Designing a minibinder for a Pyrobaculum ASCH domain protein

The target is an ASCH domain-containing protein from Pyrobaculum, or possibly one domain of it.

Target sequence: MVKSRSTSDVEENPPPSRRYILMSIKPRFGWEILSGRKKYELRRLAGPLVEPGDVVYLYFTKPTAAVAGRFTAGVVFVAPPSNIPQLLAELGDVGVGGEDMEYVRGARYAMLIQVREHAQCRAPVKLSDLGLRPPPSYRRLDRYMGARLDELCEPPPKPGT

Starting 63-residue minibinder: MRKIYEIRVKIKEEGKAGFSFFVPEEEVEKYKEKMSKKIKDGTVEVKDFEDAEKLQEKIMKLR

A model of the two together, with the target as the first chain:
Amino acid sequence: MVKSRSTSDVEENPPPSRRYILMSIKPRFGWEILSGRKKYELRRLAGPLVEPGDVVYLYFTKPTAAVAGRFTAGVVFVAPPSNIPQLLAELGDVGVGGEDMEYVRGARYAMLIQVREHAQCRAPVKLSDLGLRPPPSYRRLDRYMGARLDELCEPPPKPGT
Amino acid sequence: MRKIYEIRVKIKEEGKAGFSFFVPEEEVEKYKEKMSKKIKDGTVEVKDFEDAEKLQEKIMKLR
Repeated sequence: MVKSRSTSDVEENPPPSRRYILMSIKPRFGWEILSGRKKYELRRLAGPLVEPGDVVYLYFTKPTAAVAGRFTAGVVFVAPPSNIPQLLAELGDVGVGGEDMEYVRGARYAMLIQVREHAQCRAPVKLSDLGLRPPPSYRRLDRYMGARLDELCEPPPKPGT
Repeated sequence: MRKIYEIRVKIKEEGKAGFSFFVPEEEVEKYKEKMSKKIKDGTVEVKDFEDAEKLQEKIMKLR
């Protein structure tokens, strides 16, 4: 018998508690995020802006072909690609280099997304199990599907104490 | 539901373009001060962020 909180408060137009992004990434770069070596992720601004606080699920492309982890977006810089090297110089060694810069070459604007609270999924989650397709780069994920990923991925925010 | 702000940095130095970045409300003062210390010859503006569609339209007009 739980208190009445889940019956009335949730139904009365609660604001969204989490916002979700599904992002495709090559496994090598994905593991750099999940290890903490890659402190920023660089993307073309070719869709919605990733916002601070967004939970970004990482679909590792083949051969992994599964969601293997996530991070929480921190600061999000938006700039023409020509400005990104200067921003990176000011940020220091954050794991973003020439190979990353190739992805944004020719774009009008790039996003440089700070990686916070990275976590590996307990086990990889296949998108086919959710009826989802890998995005070409990234896309917004509705909150119900995001909540399904929270459950299936079970990131290590379950501390022992 | 966290309120998000845009920090716009304009740089007077020729050959350098400005940029924007987005932070949650509790980090606004920290980053405003940080940018003001780093940018001796330019301006730092703080504006609230409203919604993604309006933001994308604004961002496509950055200079």

The target's site centers on a largely hydrophobic strand, G74 to A79. Around it lie a loop running from L45 to P52, the helical residues N83 and L87, and R108, Y109 and R116. The starting binder lays its second strand along the target's strand and its second helix against that loop. All structures and outcomes here are computed, so read each binding effect as a prediction.

Trial 1. Problem: Is the pair of substitutions K16S and A52L predicted to be harmful or helpful? Solution: Harmful, apparently. In the starting design, the binder's loop residue K16 only grazes the target's Q86, and A52, on its second helix, grazes the target's E51. The variant cannot be placed reliably on the target. A bulky leucine may fit poorly beside the charged glutamate, but neither substitution is tested alone. The starting design remains the running best.

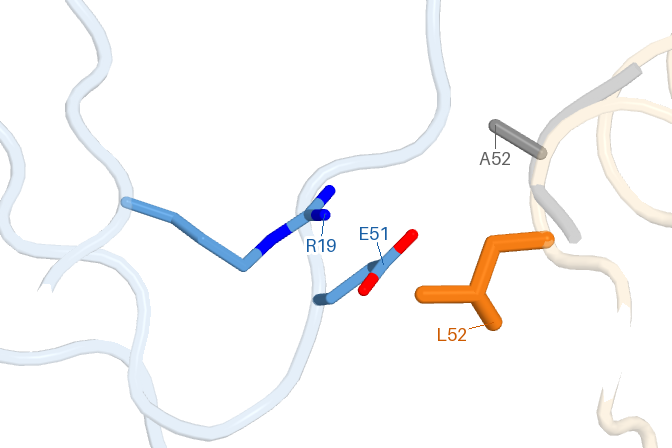
A52L near the target's R19 and E51, overlaid on the earlier complex, with the old side chain gray, the new one orange and target residues blue. Each close-up shows one of several predicted models, with close polar atoms joined by dashes; only those that persist from model to model count as bonds in the text.

Trial 2. Problem: Judge the P24S variant: does predicted binding drop? Solution: No, it climbs sharply. The binder's P24, just past its second strand, rests against the target's P52, which serine hardly reaches. Elsewhere, the binder's R2 gains a salt bridge to the target's E51 and lies against the target's R19, despite their like charges. The binder's Y31 leaves the target's V75, and its L62 loses a backbone hydrogen bond to the target's Y109. Removing the rigid proline may let the binder settle more favorably. P24S joins the running best.

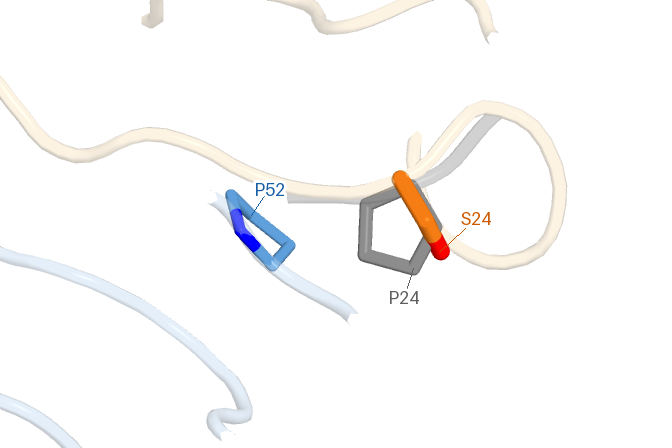
P24S beside the target's P52.

Trial 3. Problem: If the running best acquires F19I and Q56M, which direction would predicted binding move? Solution: Steeply downward, most likely. The binder's F19, on the second strand, nestles among the target's F77, A79 and L87. Its Q56, on the second helix, touches the target's P48 and hydrogen-bonds to E51 and the L49 backbone there. The variant has no dependable docking arrangement. Isoleucine may cover the hydrophobic patch less well than a flat ring, though the blame cannot be divided. Both substitutions are dropped.

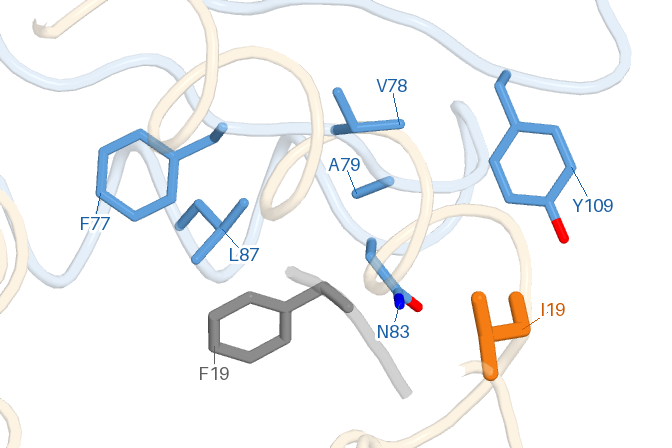
F19I overlaid on the earlier complex, near target residues including F77, A79 and L87.

Trial 4. Problem: Is the effect of Q56N on predicted affinity positive, negative, or null? Solution: Positive. Asparagine keeps glutamine's amide but is one carbon shorter. It gives up the contacts with the target's P48, L49 and E51 and makes no lasting new ones. The contacts do not explain the gain, but they suggest that glutamine's hydrogen bonds are dispensable. Q56N is carried forward.

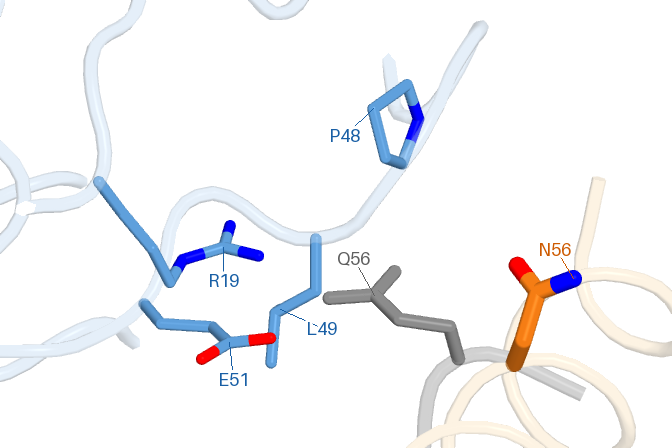
Q56N with the target's R19, P48, L49 and E51.

Trial 5. Problem: Any predicted binding penalty from F22V? Solution: Yes, a heavy one. The binder's F22, on the second strand, reaches the target's L49, P52 and V78. Valine keeps the backbone hydrogen bond to the target's V76, but of those three side chains it touches only P52. The binder's second helix also reshuffles its contacts, with I59 trading the target's L49 for Y109. The large ring probably fills a hydrophobic space between the target's strand and loop that valine cannot. F22 stays.

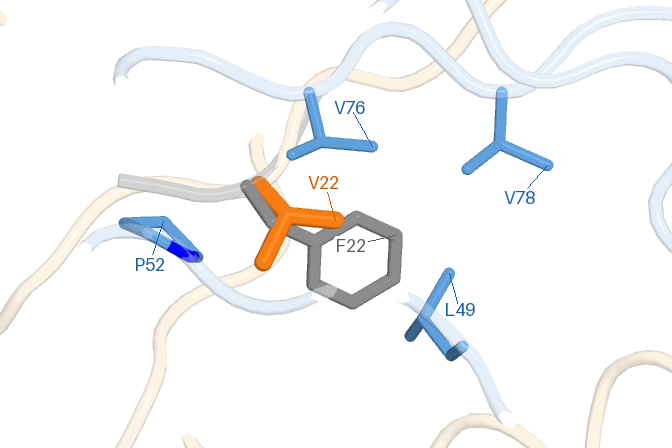
F22V among the target's L49, P52, V76 and V78.

Trial 6. Problem: Is S20M harmful or helpful to modeled binding? Solution: Very harmful, apparently. The binder's S20 sits in the second strand, where its backbone hydrogen-bonds to that of the target's V78. With methionine, no convincing complex emerges. A long side chain may be too much to accommodate where the strands meet, even on a hydrophobic surface. The running best keeps serine.

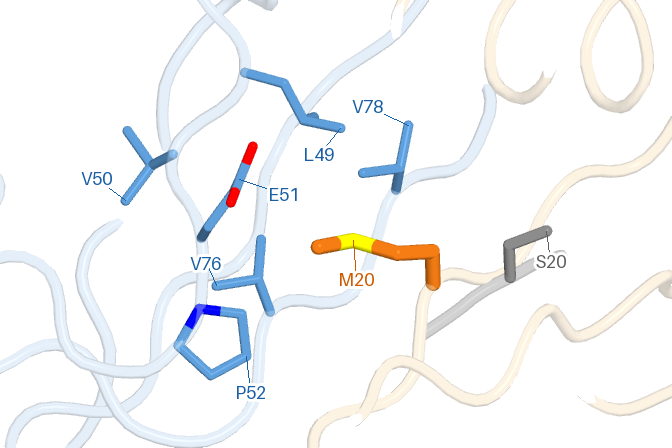
S20M with target residues including L49, P52, V76 and V78.

Trial 7. Problem: Judge the R63S variant: does computed binding drop? Solution: Yes, it drops. R63, the binder's last residue, lies along the target's L45, A46 and G47. It hydrogen-bonds to the target's A46 backbone and, through its own backbone, to the target's R108. Serine merely brushes L45, G47 and R108. Arginine's long stem and hydrogen-bonding tip seem well suited to an exposed loop, and a short polar group replaces neither. R63S is set aside.

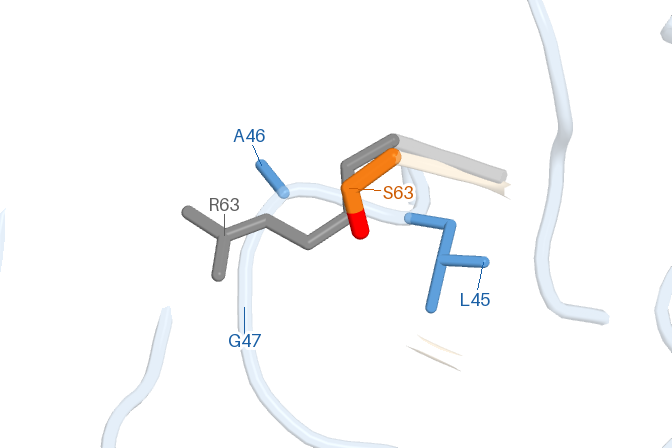
R63S next to the target's L45, A46 and G47.

Trial 8. Problem: In a hypothetical where the running best acquires R63A, which way would predicted binding move? Solution: Downward, most likely. Alanine retains only a faint touch on the target's L45, and arginine's hydrogen bonds disappear. Since a small polar residue and a small nonpolar one both fall short, reach probably matters at this end of the binder. R63 stays.

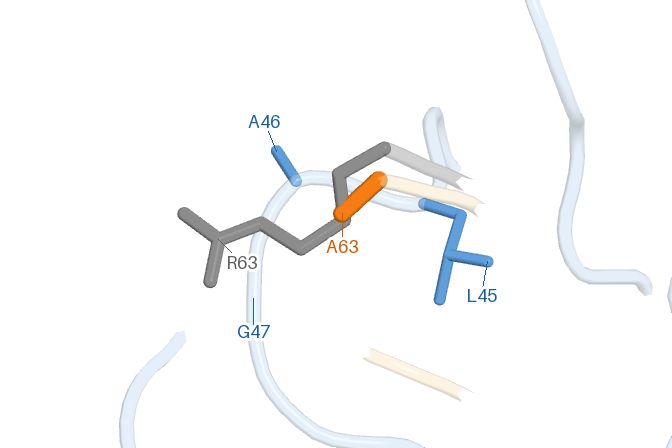
R63A next to the target's L45, A46 and G47.

Trial 9. Problem: Is the expected effect of L55A on affinity positive, negative, or null? Solution: Strongly negative. From the second helix, the binder's L55 presses on the target's L49 and E51, whereas alanine holds no stable contact. The disturbance spreads: the binder's S20 loses its backbone bond to the target's V78, and its F19 leaves the target's A79. New hydrogen bonds from the binder's A17, Y31 and N56 do not compensate. Leucine likely braces the helix against the target's loop and helps keep the strands aligned. It is retained.

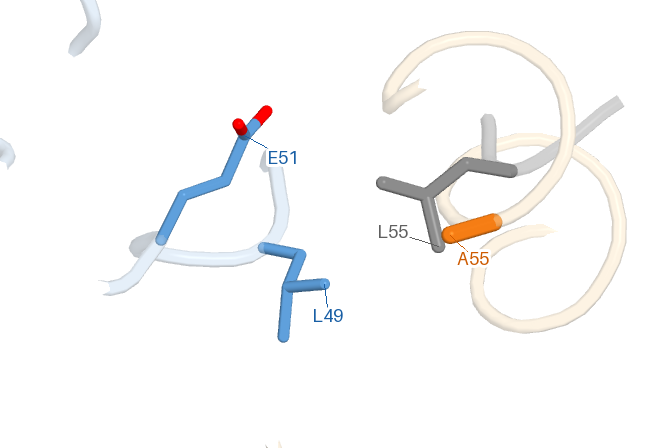
L55A facing the target's L49 and E51.

Trial 10. Problem: Any predicted binding penalty from F21I together with E50D? Solution: None; it's a bonus. The binder's F21, on the second strand, touches the target's V75 and F77, while isoleucine touches only F77. Binder position 50, in a loop, makes no lasting contact with either acidic side chain. Isoleucine's branched shape generally suits strands, which may help, but the contacts offer no clear explanation and neither substitution can claim the credit alone. Both enter the running best.

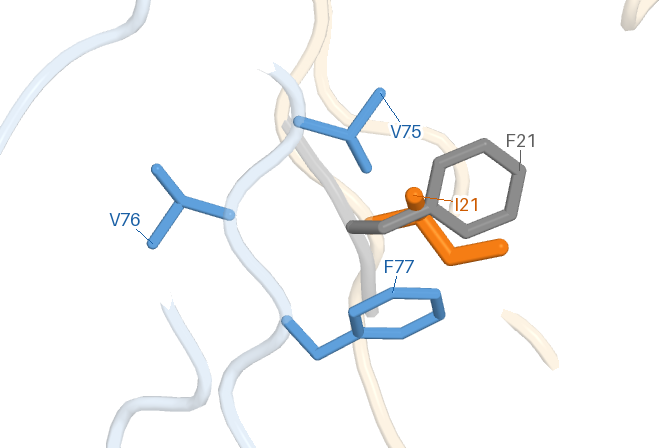
F21I beside the target's V75, V76 and F77.

Trial 11. Problem: Is S20N predicted to be harmful or helpful? Solution: Harmful, apparently, and by a wide margin. The backbone bond to the target's V78 survives, and the binder's A17 even gains contact with the target's P80, so the contacts leave the loss unexplained. Asparagine and methionine differ in polarity but are both larger than serine, which suggests that this position needs a small side chain. S20 stays.

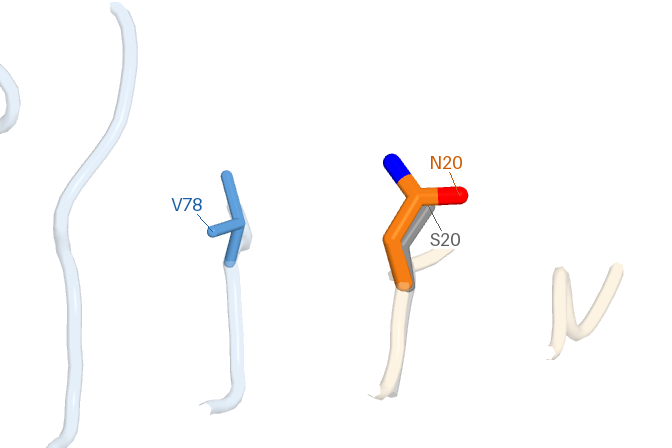
S20N opposite the target's V78.

Trial 12. Problem: Judge the M60K variant: does modeled binding drop? Solution: No, it holds steady. Neither methionine nor lysine at this spot on the binder's second helix keeps in touch with the target, which probably explains why the added charge is tolerated. The binder's R63 gains a hydrogen bond to the target's G47 backbone, without evident benefit. The running best is unchanged.

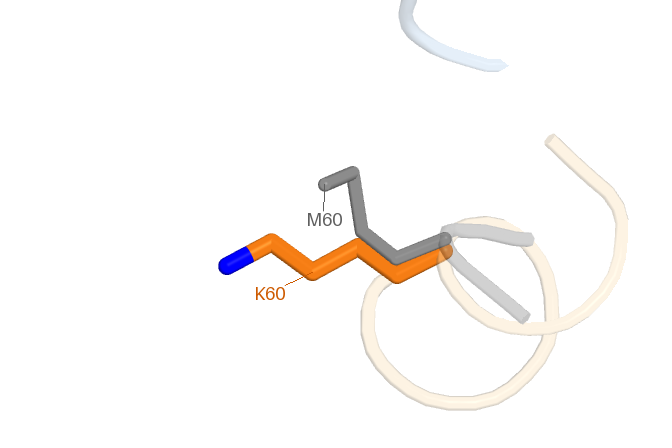
M60K, with no target residue near enough to draw.

Trial 13. Problem: If the running best acquires S36E, which direction would predicted binding move? Solution: Probably nowhere; it stays about flat. Position 36 is on the binder's first helix and has no persistent target contact before or after, so glutamate's charge finds no partner there. The binder's Y31 regains contact with the target's V75, to little effect. S36E is not kept.

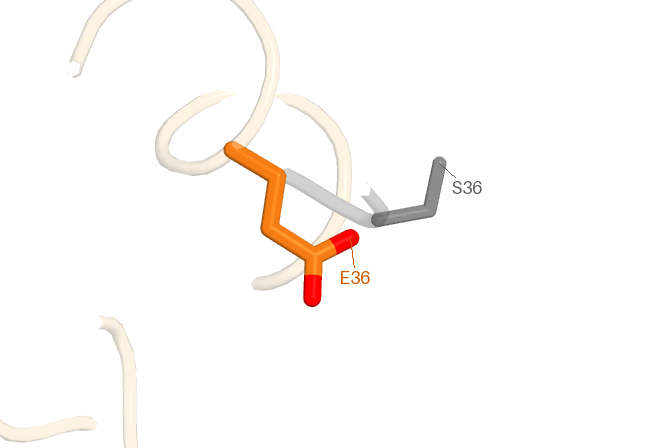
S36E, with the old binder overlaid on the new complex and no target residue within drawing range.

Trial 14. Problem: Is the effect of E14P on computed affinity positive, negative, or null? Solution: Essentially null. Neither residue at this binder loop position engages the target. Proline removes a charge and restricts the backbone, but the loop seems to accept both changes. The running best keeps E14.

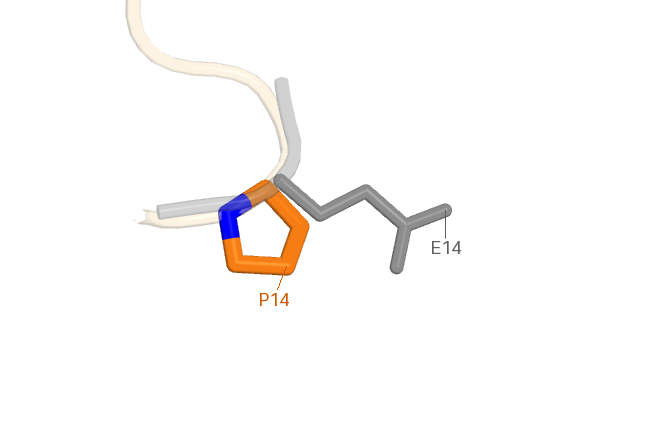
E14P, with no target residue close enough to show.

Trial 15. Problem: Any predicted binding penalty from N56K? Solution: Yes, a penalty. Like asparagine, lysine makes no sustained contact with the target, but other residues shift. The binder's L55 leaves the target's E51, and its R63 stops lying against the target's L45 and G47. New contacts, from the binder's F49 to the target's L49 and E51 and from its Y31 to the target's V75, do not make up for this. As asparagine also outperforms glutamine, a shorter side chain may let the helix seat better. N56 stays.

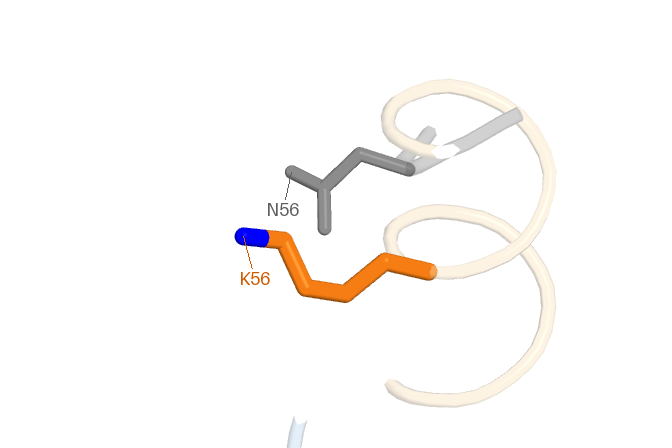
N56K, with no target residue near enough to draw.

Trial 16. Problem: Is combining A17G with L55A harmful or helpful to predicted binding? Solution: Severely harmful, apparently. The binder's loop residue A17 makes a backbone hydrogen bond to the target's N83, which glycine only skims. Alanine at binder position 55 loses the target's E51 and scarcely reaches its L49. Gains at the binder's Y31 and N56 do not rescue the variant. L55A is already costly alone in trial 9, so it could account for the loss, leaving the effect of A17G uncertain. Neither is kept.

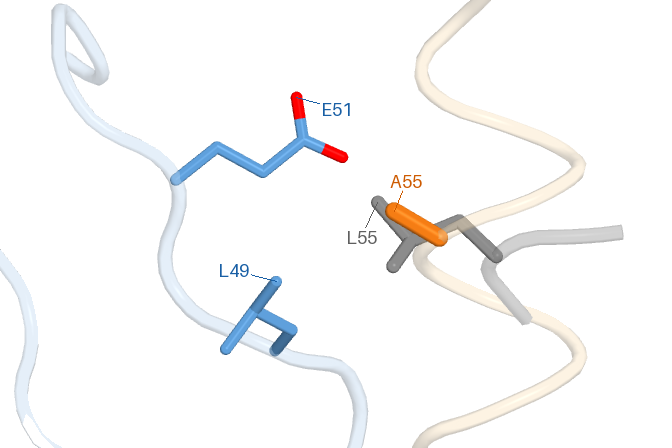
L55A with the target's L49 and E51.

The best design overall comes from trial 10 and carries F21I, P24S, E50D and Q56N. It is predicted to bind far better than the start, and its interface is modeled with confidence.

Final sequence: MRKIYEIRVKIKEEGKAGFSIFVSEEEVEKYKEKMSKKIKDGTVEVKDFDDAEKLNEKIMKLR

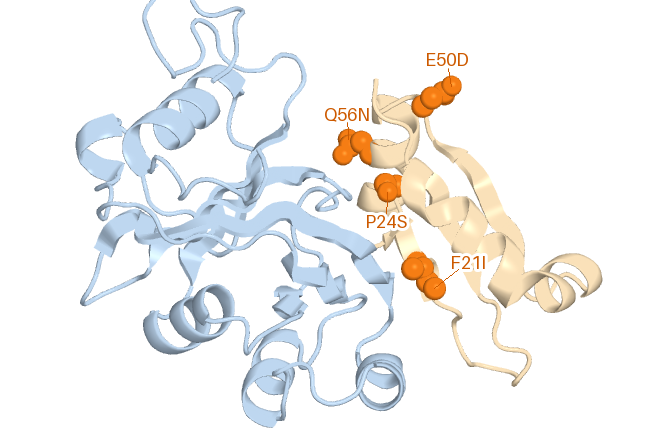
The whole final complex, with the target pale blue, the binder pale orange and side chains that differ from the start as orange spheres.

The predictions favor a binder that pairs a strand with the target's V76 and V78, using small serine at binder position 20 and large phenylalanine at 22. Beside these, the binder's F19 and I21 cover the target's F77, with F19 extending to its A79 and L87, although neither position is tested alone. Serine is much preferred to proline at binder position 24. At the edges, the binder's A17 backbone bonds to the target's N83, and its E27 forms a salt bridge with the target's R116.

Against the target's L45 to P52 loop, the predictions favor a hydrophobic helix face anchored by the binder's L55 and accompanied by I59 and L62, with short polar asparagine at 56 and long arginine at 63. The substitutions tried at binder positions 14, 36 and 60 make little difference. For the best predicted binding, avoid enlarging position 20, lengthening 56, or shrinking 22, 55 or 63.